Researcher: The target is a bacterial AlpA family phage regulatory protein: MHNSLPPAGFLRLPQIVGDPKRGIPAIIPVSKSTWFEGIKSGRYPAGVKLSERCTAWRVSDILALIEQTKGKEVVA

The starting minibinder is: SEAARRAEIASLLTPVLRKLAKGEGDDDELAAEARRYLTKRYPEYADWTSDDLIEYMYIDYFDEIFYNFNQ

Computed backbone of the complex, before any changes:
Amino acid sequence: MHNSLPPAGFLRLPQIVGDPKRGIPAIIPVSKSTWFEGIKSGRYPAGVKLSERCTAWRVSDILALIEQTKGKEVVA
Amino acid sequence: SEAARRAEIASLLTPVLRKLAKGEGDDDELAAEARRYLTKRYPEYADWTSDDLIEYMYIDYFDEIFYNFNQ
């Protein structure tokens, strides 16, 4: 994962959970089912509907999720 | 009305929503099946991508997938 992603951009679902068939690596390596269940429960950030057919997630929200995980790893 | 449209779309999608609930099938194939059923009534779905359709079903028909058909 690269912290070089712009903080003002959006990511689509395959960019987040990955798509091995298209060679897209996961940022958050969970199933689509787990991702959406986590959104419902508040564990993962809600998406932004850019249109009826297009939902995307703010890069800043994904970076915050990653940073939250890094904080849990700080013990050596 | 919007509620009537949603109910009709849920009815059209039911076979695909049941497969999503069971974890059956490939996402590209399920999206194609959904597109075929929806376009019978709503031709605007003909150019939706597989990602659009899968996300739409998980987001707008979440309860059908995770609570109604999985129980």
């Amino acid at each position: 994962m690269h912290n070089s992603l712009p903080p003002a951009g959006f990511l689509r679902l395959p960019q987040i959970v990955g798509d091995p068939k298209r060679g897209i690596p996961a940022i958050i390596p969970v199933s689509k089912s787990t991702w959406f269940e986590g959104i419902k429960s508040g564990r993962y950030p809600a998406g932004v509907k850019l249109s009826e057919r297009c939902t995307a997630w703010r890069v800043s929200d994904i970076l915050a999720l990653i940073e939250q995980t890094k904080g849990k790893e700080v013990v050596a | 009305s919007e509620a009537a449209r949603r109910a009709e779309i849920a009815s059209l999608l039911t076979p695909v929503l049941r497969k999503l609930a069971k974890g059956e099938g490939d996402d590209d194939e399920l999206a194609a099946e959904a597109r075929r059923y929806l376009t019978k009534r709503y031709p605007e779905y003909a150019d939706w991508t597989s990602d659009d359709l899968i996300e739409y079903m998980y987001i707008d028909y979440f309860d059908e997938i995770f609570y109604n058909f999985n129980q």

Modeller: Every structure and binding outcome here comes from computation, not measurement.

Researcher: The first mutant pairs D51E with Y58F. The binder's Asp51 touches target Pro14 and forms a salt bridge with Arg22, while its Tyr58 lies against target Lys32, Ser33 and Phe36. What happens?

Modeller: It is a poorer predicted binder. Glu51 loses the salt bridge and Phe58 loses target Ser33, though their other contacts hold. Either the longer acid or the missing hydroxyl could be responsible.

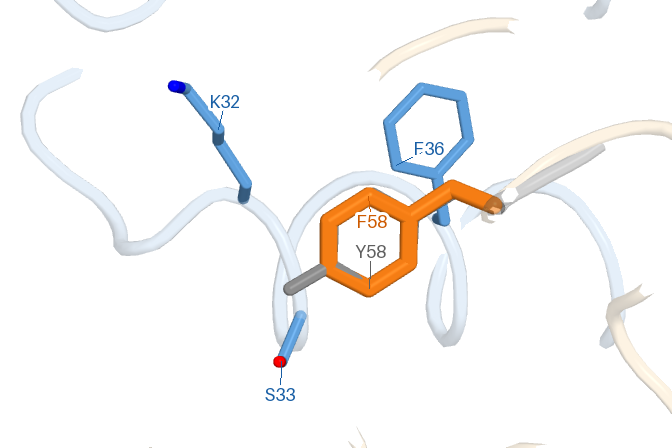
Y58F, with the old side chain gray, the new one orange, and target Lys32, Ser33 and Phe36 blue. Here and below, any dashes link polar atoms that lie close in one sampled model; the text follows the consensus of the predictions, so the two can differ.

Researcher: What about D63L? Asp63, in the binder's third helix, only grazes target Lys40.

Modeller: That gives a poorer predicted binder. Leucine finds no lasting partner, binder Phe62 loses target Phe36 and Glu37, and binder Phe66 loses Ser33. The acid may help position this stretch of helix.

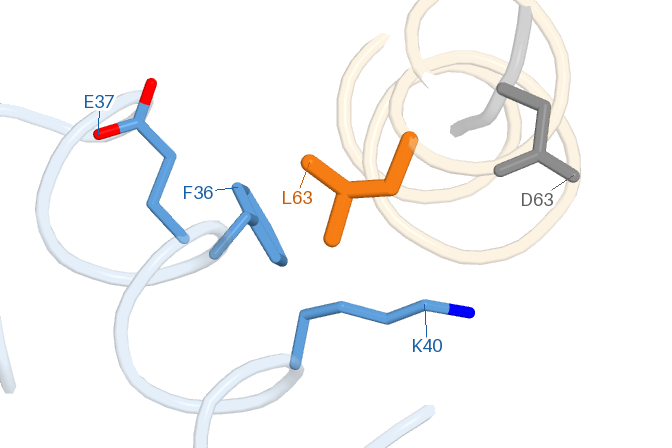
D63L beside target Phe36, Glu37 and Lys40.

Researcher: In the same helix, Glu55 pairs with target Arg12 and touches Leu13. How does E55R fare?

Modeller: It is a far poorer predicted binder, with no reliable placement on the target. Putting a positive charge opposite Arg12 probably turns attraction into repulsion.

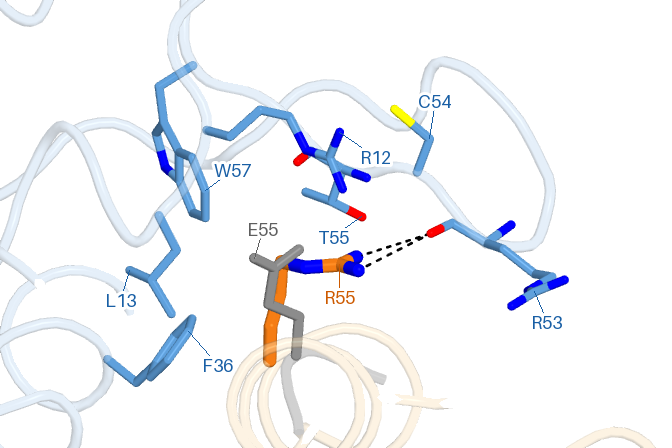
E55R among target Arg12, Leu13, Arg53 and Thr55.

Researcher: Suppose Y58M replaces the ring against target Lys32, Ser33 and Phe36, and D63Q replaces the acid near Lys40.

Modeller: The result is a poorer predicted binder. Its bound arrangement is too uncertain for contacts to explain why, and neither swap can be singled out.

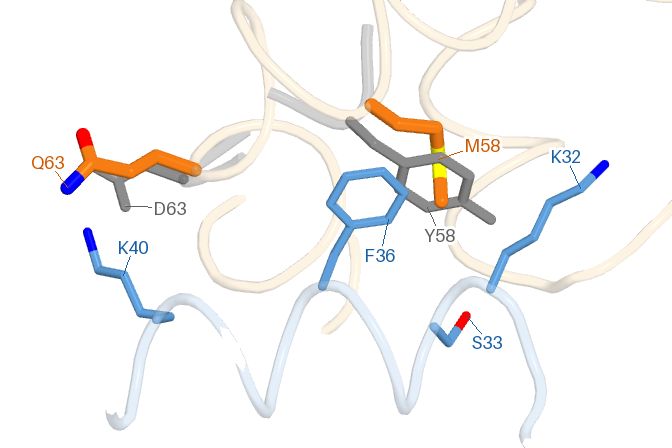
Y58M and D63Q with target Lys32, Ser33, Phe36 and Lys40.

Researcher: Asp27, in the binder's second helix, forms a salt bridge with target Lys32. What does D27W do?

Modeller: It makes a poorer predicted binder, so the starting design stays. Tryptophan rests against Lys32 but cannot complement its charge, a likely cost. The bridge from binder Asp26 to target Lys21 also disappears, along with some packing.

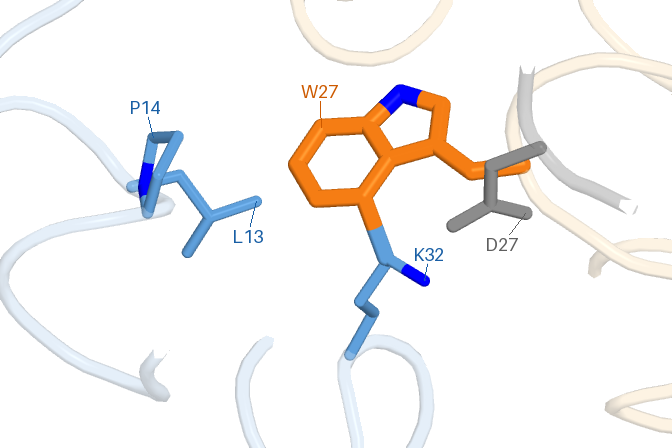
D27W near target Leu13, Pro14 and Lys32.

Researcher: Back in the third helix, Ile59 sits against target Phe36 and Thr55. And I59V?

Modeller: This is a better predicted binder and becomes the best design so far. Valine keeps both partners. Some packing elsewhere is lost, but binder Glu55 now touches target Thr55 and hydrogen-bonds to its backbone. The smaller side chain may let the helix settle differently.

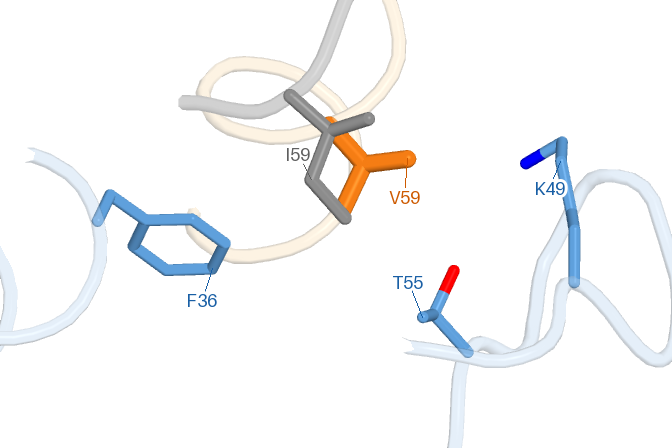
I59V with target Phe36, Lys49 and Thr55.

Researcher: With Val59 carried forward, what about D60N? Binder Asp60 has a salt bridge to target Lys49.

Modeller: That mutant is a poorer predicted binder. Asparagine is similar in size and hydrogen-bonds to Lys49, which suggests that the charge itself matters.

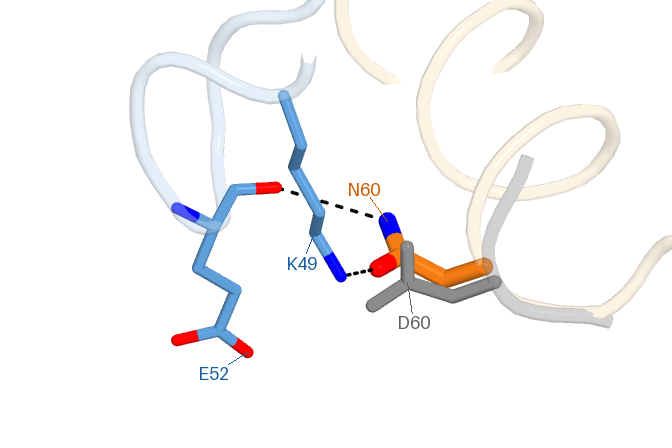
D60N beside target Lys49 and Glu52.

Researcher: Take Y45F with D52E. Tyr45, in a binder loop, hydrogen-bonds to target Glu52. The binder's own Asp52, in the third helix, bridges to target Arg12 and Arg53.

Modeller: Together they yield a better predicted binder, and both are kept. Phe45 only brushes target Glu52, while binder Glu52 retains the packing and bridge with Arg53 but loses Arg12. These contacts do not explain the gain, and neither swap can take the credit alone.

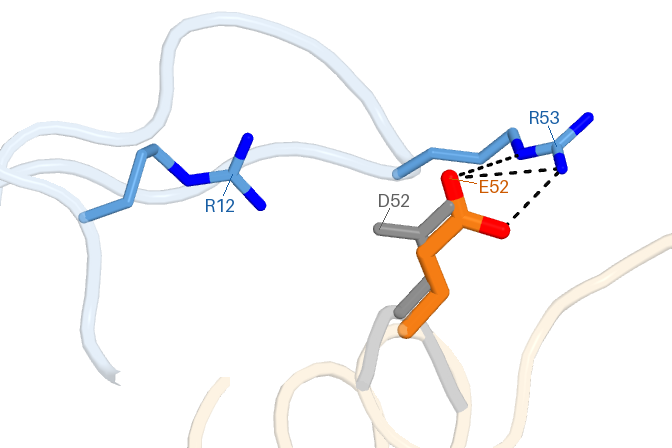
D52E with target Arg12 and Arg53.

Researcher: Binder Tyr58 now lies against target Ser33 and Phe36. What comes of Y58V?

Modeller: A far poorer predicted binder. Valine reaches only Phe36, and although binder Ile54 picks up target Lys32, binder Asp47 loses its backbone hydrogen bond to Arg53. A short, branched side chain probably cannot cover the surface that the ring does, and it suits a helix less well.

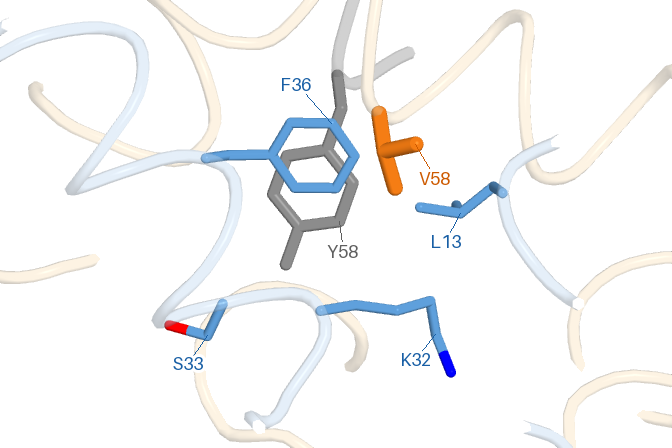
Y58V near target Lys32, Ser33 and Phe36.

Researcher: And D51S? In the best design so far, Asp51 bridges to target Arg22 and Lys32 but sits near the target's negative Asp19.

Modeller: Predicted binding is about the same, so Asp51 stays. Serine just skims target Pro14. Losing attraction and repulsion together may roughly cancel out.

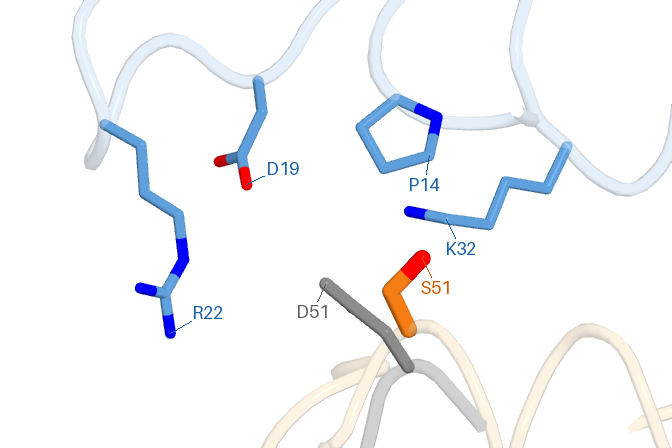
D51S among target Pro14, Asp19, Arg22 and Lys32.

Researcher: Phe69, near the end of the binder's third helix, has no consistent target contact. How does F69K do?

Modeller: It is a better predicted binder, and the swap is carried forward. Lys69 hydrogen-bonds to target Ser33 and forms a salt bridge with Glu37, while nearby packing rearranges. It seems to turn an idle position into a partner for a target acid.

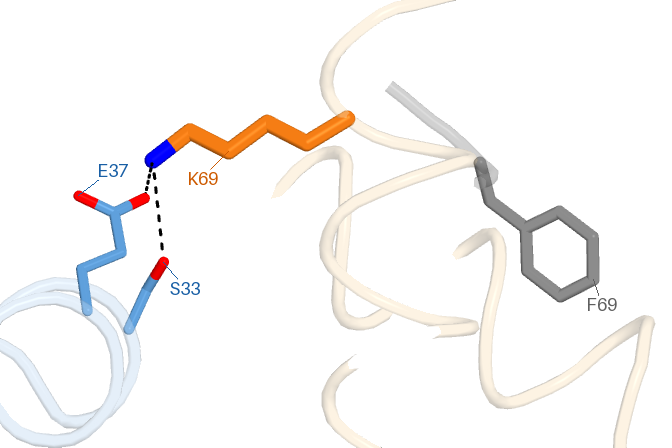
F69K with target Ser33 and Glu37, the old binder overlaid on the new pose.

Researcher: Binder Phe62 rests on target Phe36, Glu37 and Lys40. What about F62M?

Modeller: The mutant is a comparable predicted binder, and Phe62 stays. Methionine touches target Phe36, Ile39 and Lys40. Binder Phe66 gains packing, while other contacts go, including Lys69's hydrogen bond. A flexible hydrophobic side chain can apparently stand in for this ring.

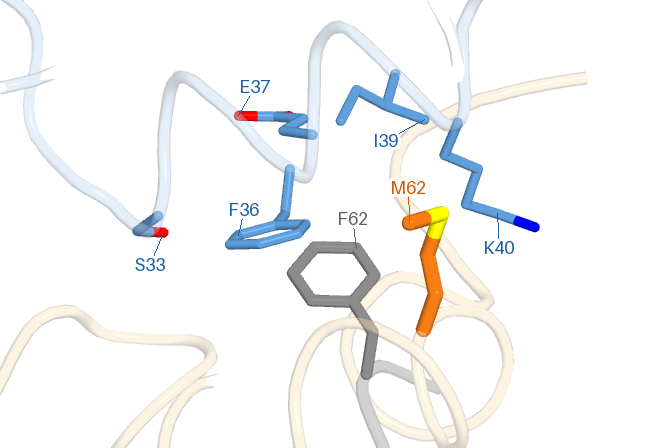
F62M beside target Phe36, Glu37, Ile39 and Lys40.

Researcher: What if F62R replaces that same ring while D60Y replaces the acid paired with target Lys49?

Modeller: The pair makes a poorer predicted binder. Arg62 lies along target Phe36, Ile39 and Lys40, but Tyr60 has no stable partner. Losing the Lys49 bridge is a plausible cause, as with D60N, though the arginine may contribute.

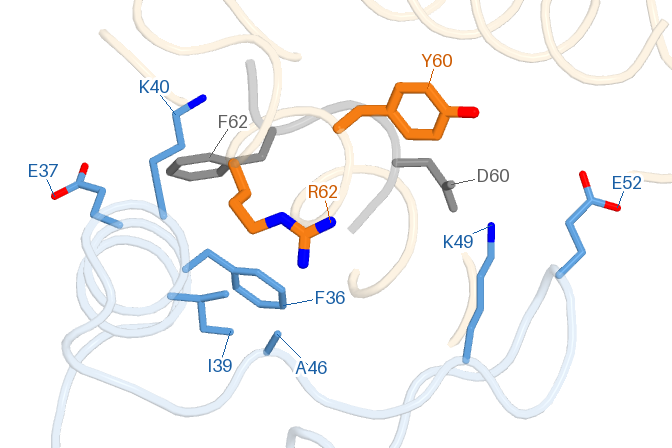
F62R and D60Y with target Phe36, Ile39, Lys40 and Lys49.

Researcher: Binder Glu55 now bridges to target Arg12, touches Cys54 and Thr55, and hydrogen-bonds to the Thr55 backbone. What does E55D do?

Modeller: It produces a poorer predicted binder. Aspartate keeps only the salt bridge. Being one carbon shorter, it probably cannot also reach the target's strand.

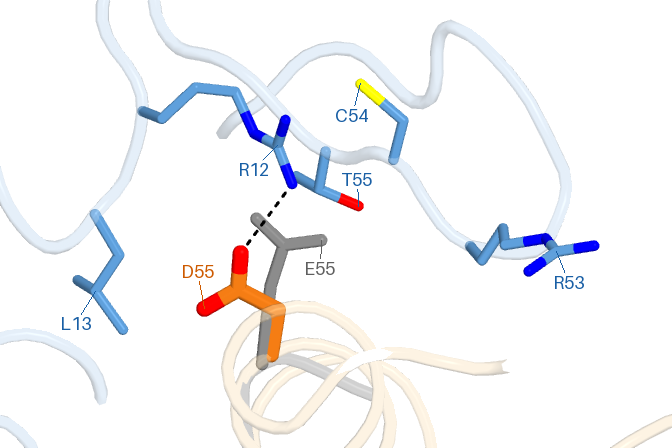
E55D near target Arg12, Cys54 and Thr55.

Researcher: How about D27G with E52I? Binder Asp27 pairs with target Lys32, and binder Glu52 both pairs with and leans on target Arg53.

Modeller: This one is a far poorer predicted binder. Both bridges vanish, although Ile52 still touches Arg53. Binder Asp47 loses its backbone hydrogen bond, and binder Glu55 its strand packing. Removing two acids from opposite a basic surface is the likely problem, but their shares cannot be separated.

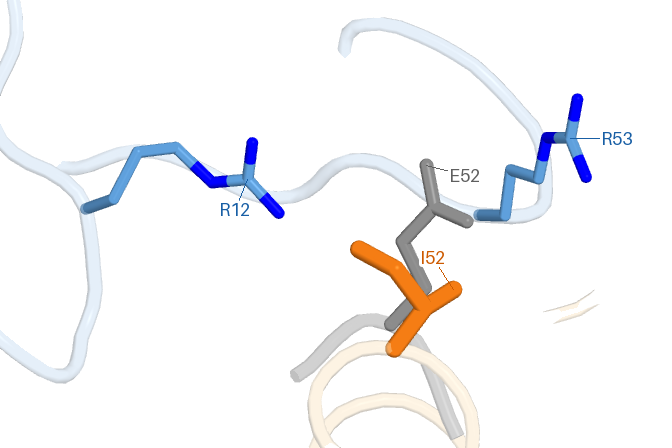
E52I with target Arg12 and Arg53.

Researcher: And E55Q, at the glutamate that contacts target Arg12, Cys54 and Thr55?

Modeller: Compared with the best design so far, it is a poorer predicted binder. Glutamine keeps the packing and backbone hydrogen bond at Thr55 but loses the Arg12 bridge. Length without charge appears insufficient.

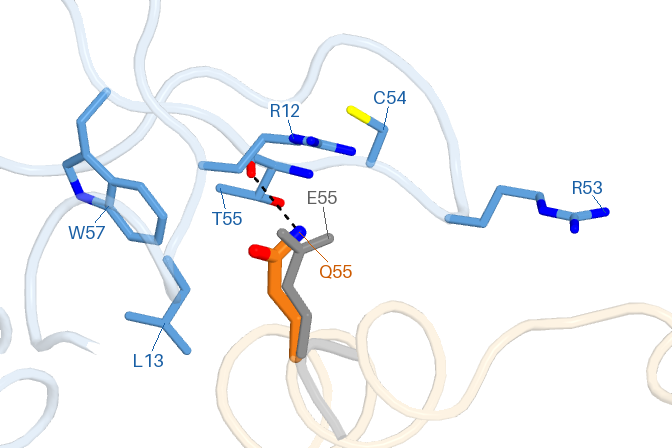
E55Q beside target Arg12, Cys54 and Thr55.

Researcher: What does E55V do in place of that same link to target Arg12 and the strand?

Modeller: It too is a poorer predicted binder. Valine touches only target Leu13, and new contacts elsewhere, including a bridge from binder Asp28 to target Arg22, do not compensate. The swaps here together suggest a need for both glutamate's charge and its reach.

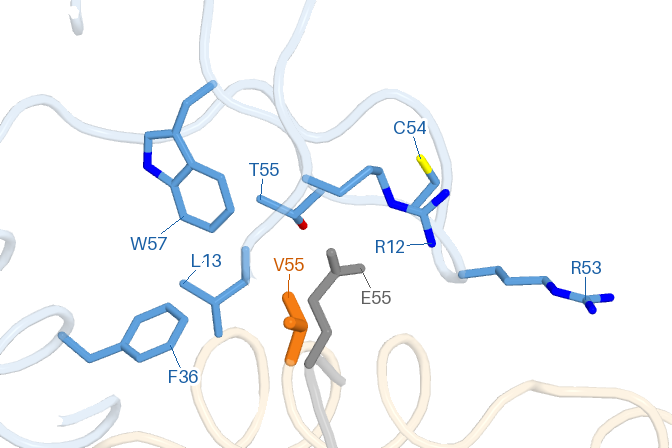
E55V among target Arg12, Leu13, Cys54 and Thr55.

Researcher: Which design is best overall?

Modeller: The one carrying Y45F, D52E, I59V and F69K, a far better predicted binder than the start, with a confidently modelled interface: SEAARRAEIASLLTPVLRKLAKGEGDDDELAAEARRYLTKRYPEFADWTSDELIEYMYVDYFDEIFYNKNQ

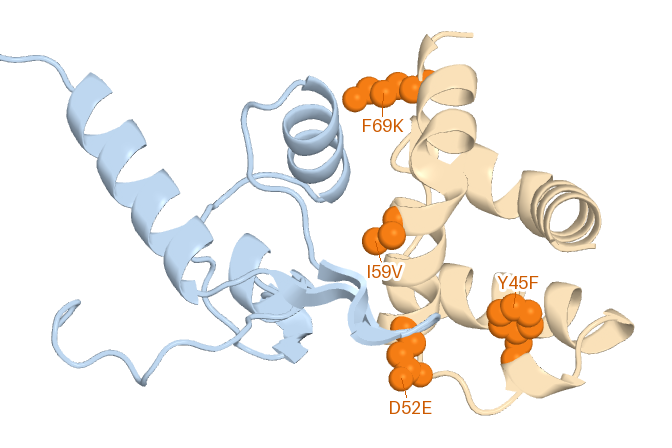
The final complex, with the target pale blue, the binder pale orange and the changed side chains as orange spheres.

Researcher: So what does this target want from a binder?

Modeller: The predictions favor a helix with a hydrophobic patch on target Phe36, surrounded by acids facing the target's basic residues. In the binder's patch, they favor tyrosine at 58, valine over isoleucine at 59, and phenylalanine or methionine at 62.

Among the binder's acids, the clearest cases are Glu55, reaching both target Arg12 and the Thr55 backbone, Asp60 facing Lys49, and Asp27 facing Lys32. Binder Asp63 near target Lys40 is also worth keeping, as is probably an acid at 52 for Arg53, whereas position 51 tolerates serine. Opposite the target's acidic Glu37, the predictions favor lysine at 69.

They argue against trading the key acids for neutral side chains or shortening Glu55. Above all, they disfavor reversing the charge at 55, cutting Tyr58 down to valine, and removing the acids at 27 and 52 together.